Target, a GCN5 N-acetyltransferase from Micrococcaceae (possibly a single domain): MNLPAHALPPACLRPWKDTEADIDSILTAFEADDMAGQCAEPINSVAAARRWLEPWLDPINETAVAFAIDVDGLAVGHVMASAIDRRHDTAWVSYWVSSAARGTGLASRATAALADHCLGPLGLFRLELAYRVNNPSSASVARNAGFQVEGVERAKLRYLNEAGKPVRFDVETCARLGSDGPAPAVPLPICE

Starting design, a 63-residue minibinder: MDDIFYDAIELLKDELRSATDLEAKEEVLEKVLDFLEENGFDEDEDADKIEQIKRTAFAINII

The site centres on target strands bearing Ala83, Trp92, Ser94 and Ala130, along with the acidic Glu128 and Glu153. Around them lie loops containing Gln38, Thr63 and Arg87, and a helix containing Pro55. The binder meets this surface with three helices and a C-terminal tail. Every structure here is computed, and every effect on binding is a model's assessment of the interface rather than a measurement. Each candidate is made from the incumbent, the best design so far, and compared with it.

What happens with R55G/N61Y, which removes a side chain from the binder's third helix and puts an aromatic ring in its tail?

Result: Predicted affinity rises, and this candidate becomes the incumbent. Gly55 gives up the arginine's packing against target Pro55. Tyr61 keeps the asparagine's hydrogen bonds to target Gln38 and Trp92, and it also rests against Gln38 and Ser94 and bonds to the backbone of Tyr95. A ring with a polar tip plausibly suits this partly polar spot, although the two mutations are not tested separately.

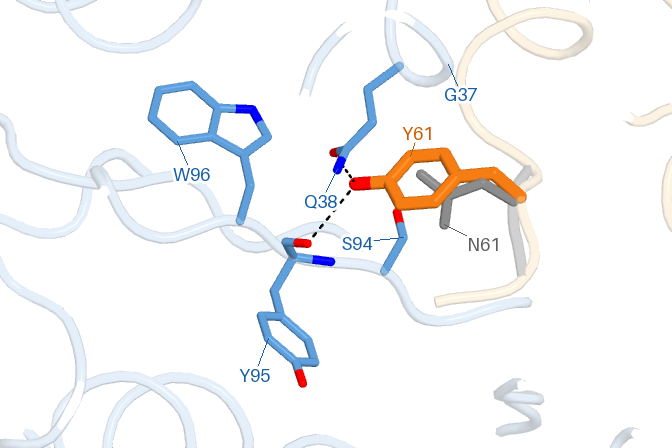
N61Y near target Gln38, Ser94 and Tyr95, with the old side chain gray, the new one orange and target residues blue. In every panel, a dashed line is a polar contact in that particular model; the description keeps to bonds found in a majority of the models.

What about G55R/I60T, restoring the arginine and making a tail residue smaller and more polar?

Result: Predicted binding is about the same, so the incumbent stays. Arg55 forms a salt bridge with target Asp58, and binder position 60 trades target Ala83 and Trp92 for Gln38 and Ser94. Thr60 gains a hydrogen bond to Gln38 while binder Tyr61 loses its own, so gains and losses may cancel.

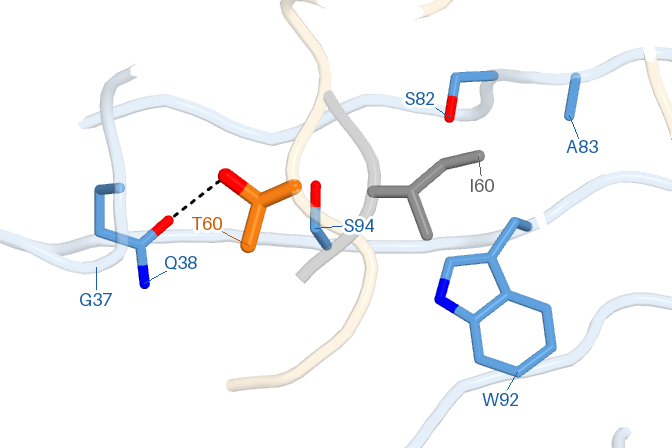
I60T among target Gln38, Ala83, Trp92 and Ser94.

Does trimming one carbon from the tail with I62V matter?

Result: The modelled interaction is essentially unchanged, and Ile62 is kept. Valine still lies against target Ala130, Tyr131, Leu157 and Val171, exchanging Trp92 for Arg132. Either branched hydrophobic side chain seems to fit this largely nonpolar patch.

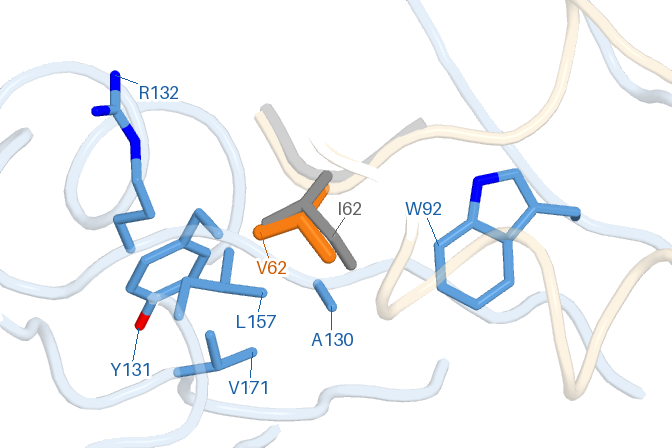
I62V beside target Ala130, Tyr131, Leu157 and Val171.

How does the binder fare with K13R/R17F in its first helix?

Result: Predicted affinity falls sharply, and the candidate is dropped. Arg13 preserves the salt bridge to target Glu128 but leaves Trp92. Phe17 gives up the bridge to target Glu153 and packs against Trp92, Ala130, Lys156 and Val171. Meanwhile binder Tyr61 loses its hydrogen bonds to Gln38 and Tyr95, which suggests that the altered helix unsettles the tail.

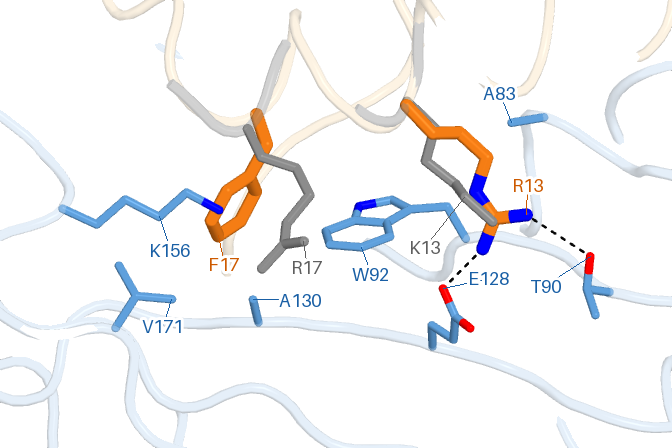
K13R/R17F with target Trp92, Glu128, Ala130 and Lys156.

What does F58Q do, replacing a ring on the third helix with an amide?

Result: The mutation is predicted to improve binding and is carried forward. Phe58 lies against target Cys39 and Ala40. Gln58 keeps Cys39, reaches Trp52 and Trp56, and hydrogen-bonds to the Trp52 backbone, while binder Lys25 gains a bond to the Cys39 backbone. The benefit may come from a flexible side chain that can both pack and satisfy a backbone polar group.

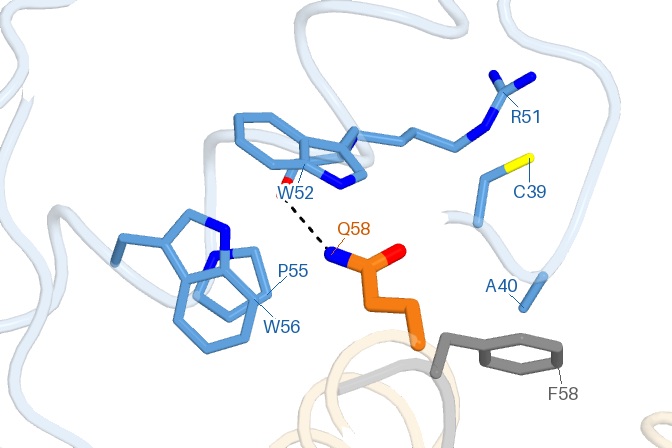
F58Q near target Cys39, Ala40, Trp52 and Trp56.

What follows from Y6P/E10P, two prolines in the first helix?

Result: Predicted binding is much weaker, and neither is kept. Tyr6 spreads along target Asp85, Arg86 and Arg87, a loop the prolines only graze. Proline also lacks the amide hydrogen that a helix needs. Lost packing and helix strain probably outweigh any relief from removing binder Glu10 from beside the like-charged Asp85.

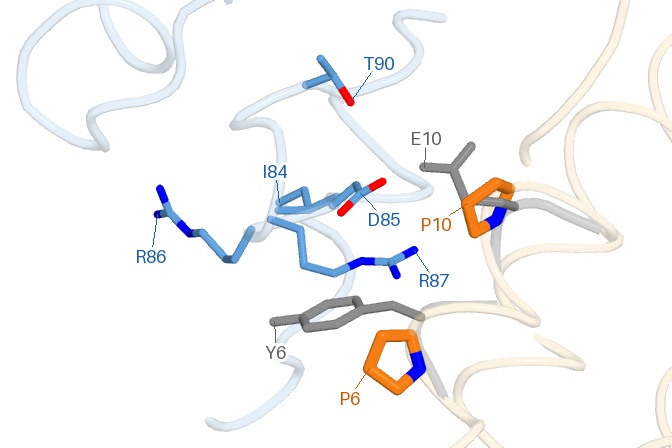
Y6P/E10P alongside target Asp85, Arg86 and Arg87.

Does shortening an amide on the third helix, Q52N, make a difference?

Result: Predicted affinity holds steady, and the incumbent remains. Binder Gln52 touches target Asn61 and Thr63, whereas asparagine touches only Thr63. The extra reach apparently adds little in this setting.

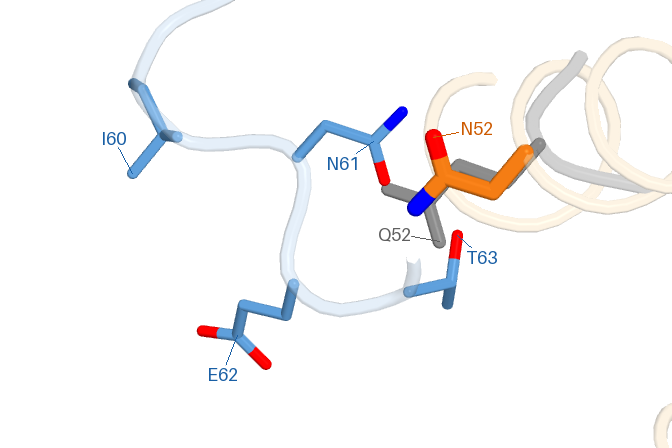
Q52N beside target Asn61, Glu62 and Thr63.

What if K13W/I60F brings aromatic rings to two binder positions facing target Trp92?

Result: The modelled interaction gets far weaker, so the pair is discarded. Both rings contact Trp92, but the salt bridge from Lys13 to target Glu128 disappears, as does binder Ala59's backbone hydrogen bond to target Ser94. Lost charge pairing, crowding or both could be responsible.

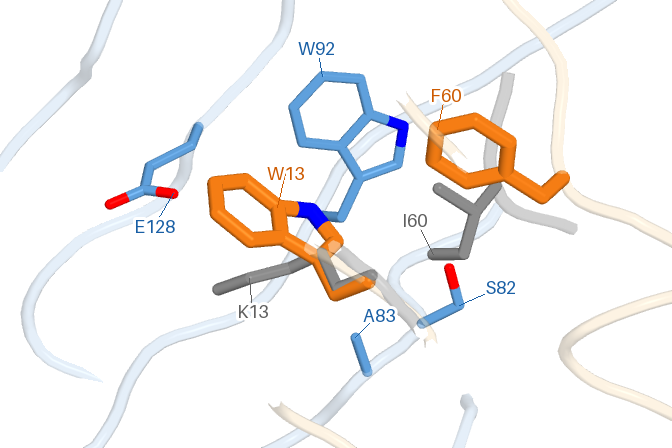
K13W/I60F around target Ala83, Trp92 and Glu128.

How about I9T/S18I, making one binder position more polar and another more hydrophobic?

Result: Predicted affinity drops steeply, and the incumbent stands. Before the change, Ile9 sits against target Ala83 and Ser18 only brushes target Lys156 and Leu157. Afterwards the binder cannot be placed reliably, so there are no new contacts to explain the loss or divide the blame.

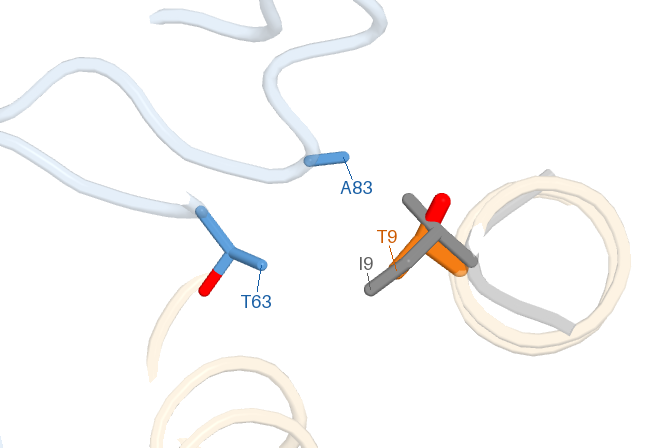
I9T with target Thr63 and Ala83.

And F5S/I60N, which puts small polar residues in the first helix and the tail?

Result: This pair is predicted to impair binding severely and is set aside. In the incumbent, Phe5 leans on target Thr63 and binder Ile60 on target Trp92. Losing that hydrophobic packing is a plausible cause, but the candidate's position on the target is too uncertain to check.

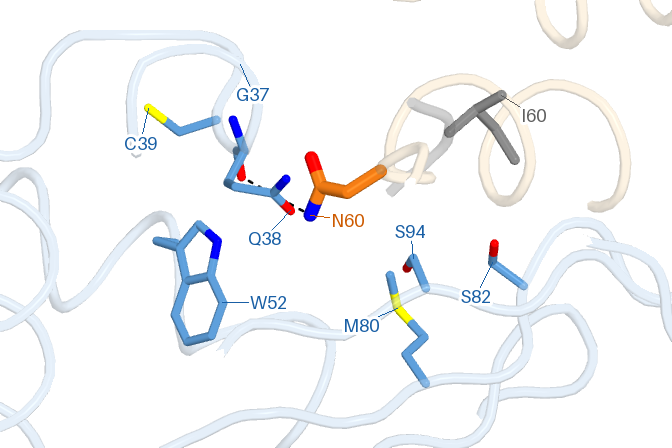
I60N with target Gln38, Met80, Ser82 and Ser94.

What is the effect of L22A on the second helix?

Result: Predicted binding hardly moves, and Leu22 stays. Leucine covers target Ala40, Glu41 and Pro42, while alanine scarcely reaches Ala40, and binder Lys25 loses its bond to the target's Cys39 backbone. These contacts appear to contribute little.

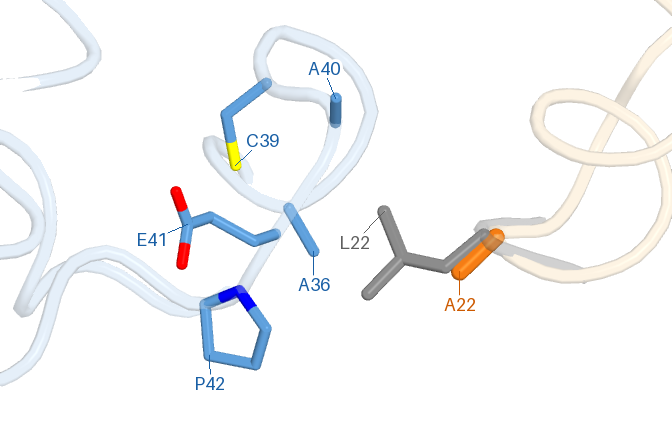
L22A next to target Ala40, Glu41 and Pro42.

Where does E10K/Y61W lead, with a reversed charge in the first helix and a larger ring in the tail?

Result: Predicted binding is weaker, and the incumbent is retained. Lys10 removes the like-charge pairing with target Asp85 but finds no stable partner. Trp61 packs against target Trp92 and lacks the tyrosine's hydrogen bonds to Gln38, Trp92 and Tyr95. Those bonds offer a likely explanation, though Y61W is not tested alone.

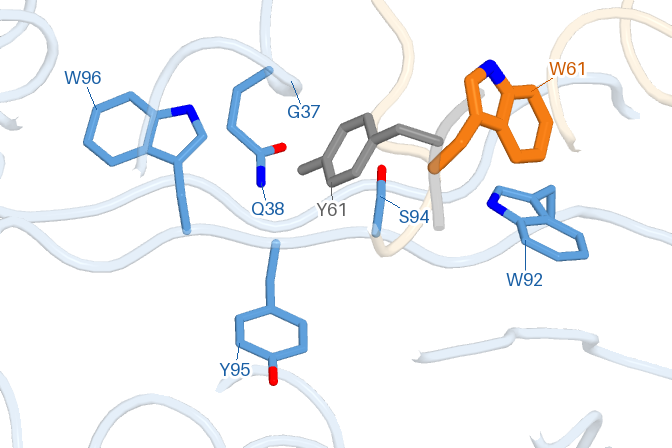
Y61W among target Gln38, Trp92, Ser94 and Tyr95.

What comes of R17L/Q58N, removing a charge from the first helix and shortening an amide on the third?

Result: The modelled interaction stays about level, and neither mutation is adopted. Leu17 still meets target Trp92 without bridging to Glu153. Asn58 still touches target Trp52, and its hydrogen bond shifts to the Ala40 backbone. The Glu153 salt bridge seems dispensable, unless the second mutation compensates for it.

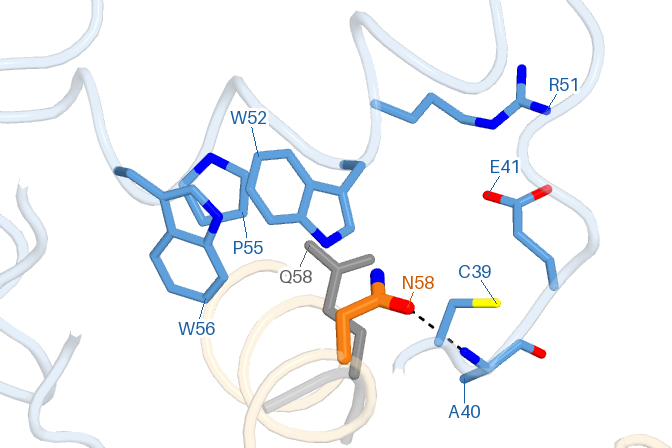
Q58N near target Cys39, Ala40 and Trp52.

What if K13Q/Q52E takes a positive charge from the first helix and adds a negative one to the third?

Result: Predicted affinity falls, leaving the incumbent in place. Gln13 packs against target Ala83 and Trp92 but cannot form a salt bridge with Glu128, and Glu52 ends up near target Glu62. Both changes look electrostatically unfavorable, and their shares cannot be separated.

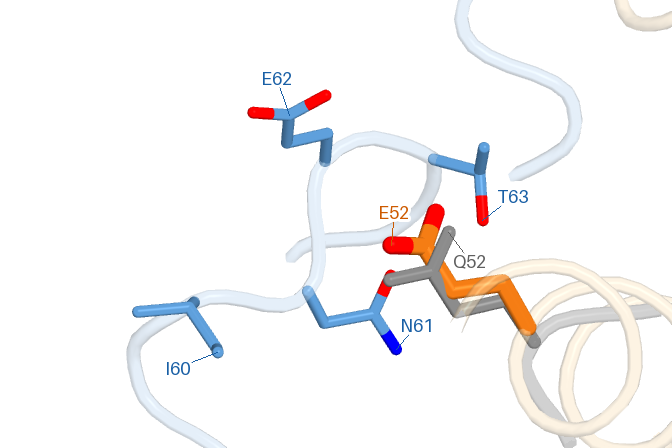
Q52E beside target Asn61, Glu62 and Thr63.

Binder position 17 lies near both target Glu153 and Lys156, so what does the charge reversal R17D do?

Result: The modelled interaction gets weaker, and Arg17 is kept. Aspartate bridges to Lys156, but it faces the like charge of Glu153 and loses the packing against target Trp92. Since the leucine candidate is tolerated, repulsion or lost packing is a likelier cause than the missing Glu153 bridge alone.

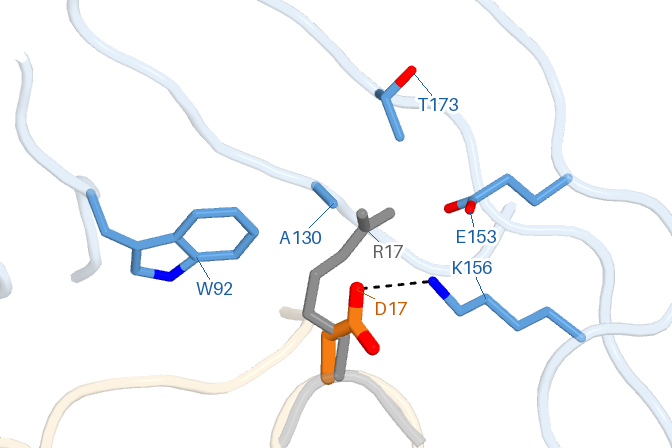
R17D with target Trp92, Glu153 and Lys156.

How does K25N/Q52E, spanning the second and third helices, turn out?

Result: It is predicted to impair binding and goes no further. Lys25 hydrogen-bonds to the backbone of target Gly37 and Cys39, whereas the shorter Asn25 only skims Cys39. Glu52 gains a bond to target Thr63 but again sits near Glu62. Both candidates containing Q52E lose ground, which suggests repulsion without isolating it.

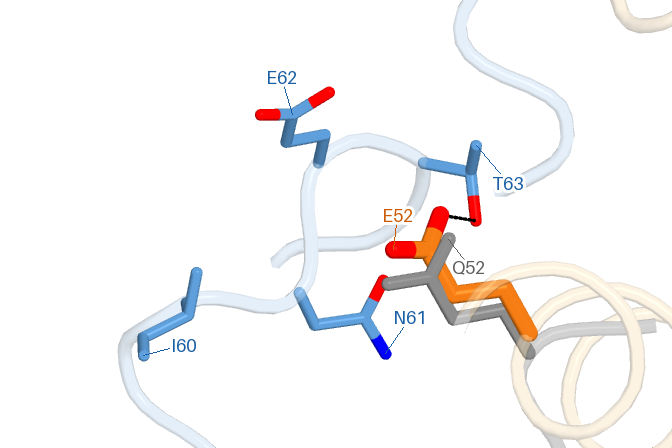
Q52E and the target loop from Ile60 to Thr63.

What about T20G/Q52T, removing a side chain from the loop after the first helix and shortening one on the third?

Result: Predicted binding weakens, so the incumbent continues. Thr20 rests on target Leu157 and Tyr159, while glycine makes no lasting contact. Thr52 keeps only target Thr63, much as the harmless Asn52 does. That points tentatively to T20G, through lost packing or a more flexible loop.

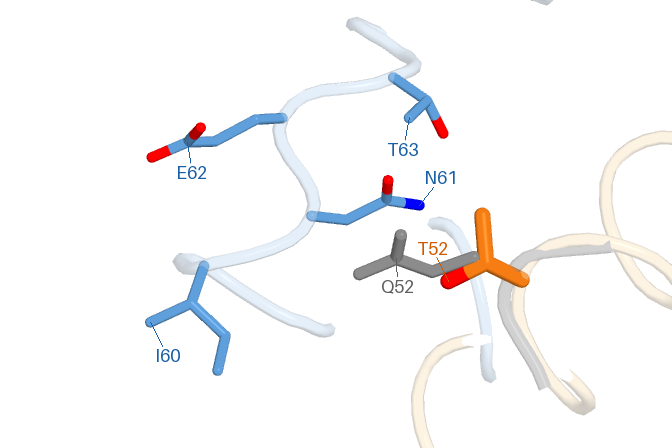
Q52T near target Asn61, Glu62 and Thr63.

What happens when Q52N/G55Y combines the shorter amide with an aromatic ring one helical turn away?

Result: Predicted affinity rises, and the candidate takes over as incumbent. Where Gly55 hardly meets the target, Tyr55 lies against its Pro55, Asp58 and Asn61 and hydrogen-bonds to Asp58. Asn52 now bonds to the backbone of target Ile60 and Glu62, although binder Gln58 loses its hold on Trp52 and Trp56. Because Q52N alone changes little, the tyrosine seems to make the difference, directly or by helping to position Asn52.

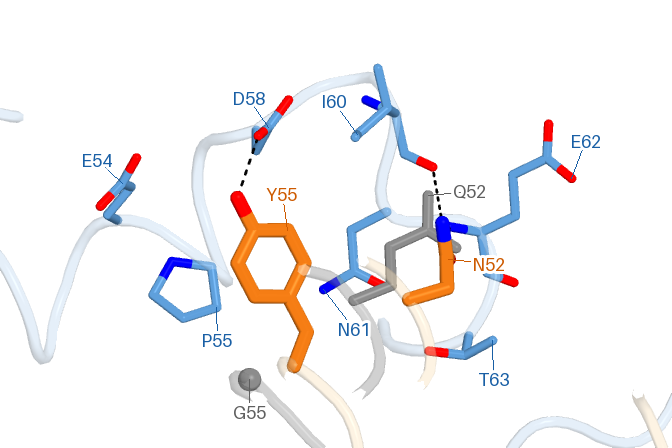
Q52N/G55Y with target Pro55, Asp58, Ile60, Asn61 and Glu62.

That candidate is the best overall, with far stronger predicted binding than the start. It carries Q52N/R55Y/F58Q/N61Y, and its sequence is: MDDIFYDAIELLKDELRSATDLEAKEEVLEKVLDFLEENGFDEDEDADKIENIKYTAQAIYII

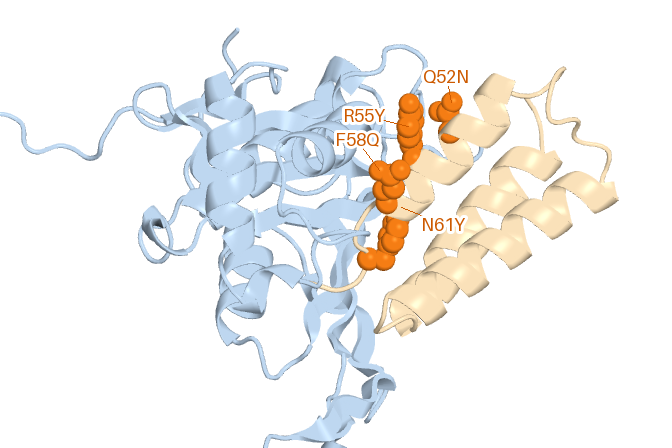
The whole final complex, with the target pale blue, the binder pale orange and side chains that differ from the start as orange spheres.

So what does this target want from a binder? The predictions favor a tail lying along the target's strands, with tyrosine at 61 to pack and hydrogen-bond near Trp92, and isoleucine or valine at 62 against Leu157 and Val171. Binder Ile63, never varied, pairs its backbone with target Ala130 and Arg132. On the third helix they favor tyrosine at 55 together with a neutral asparagine at 52, engaging the target from Pro55 to Thr63. Glutamine is preferred to phenylalanine at 58, although the contacts it first makes do not persist in the final model.

On the first helix, the evidence comes mostly from paired mutations. It favors keeping Lys13 opposite target Glu128, a side chain such as arginine or leucine at 17 against target Trp92, and the packing of binder Phe5, Tyr6 and Ile9. The predictions argue against aspartate at binder position 17 and, less directly, against glutamate at 52, prolines in the first helix, glycine at 20, tryptophan at 61, and added aromatic bulk at 13, 17 or 60.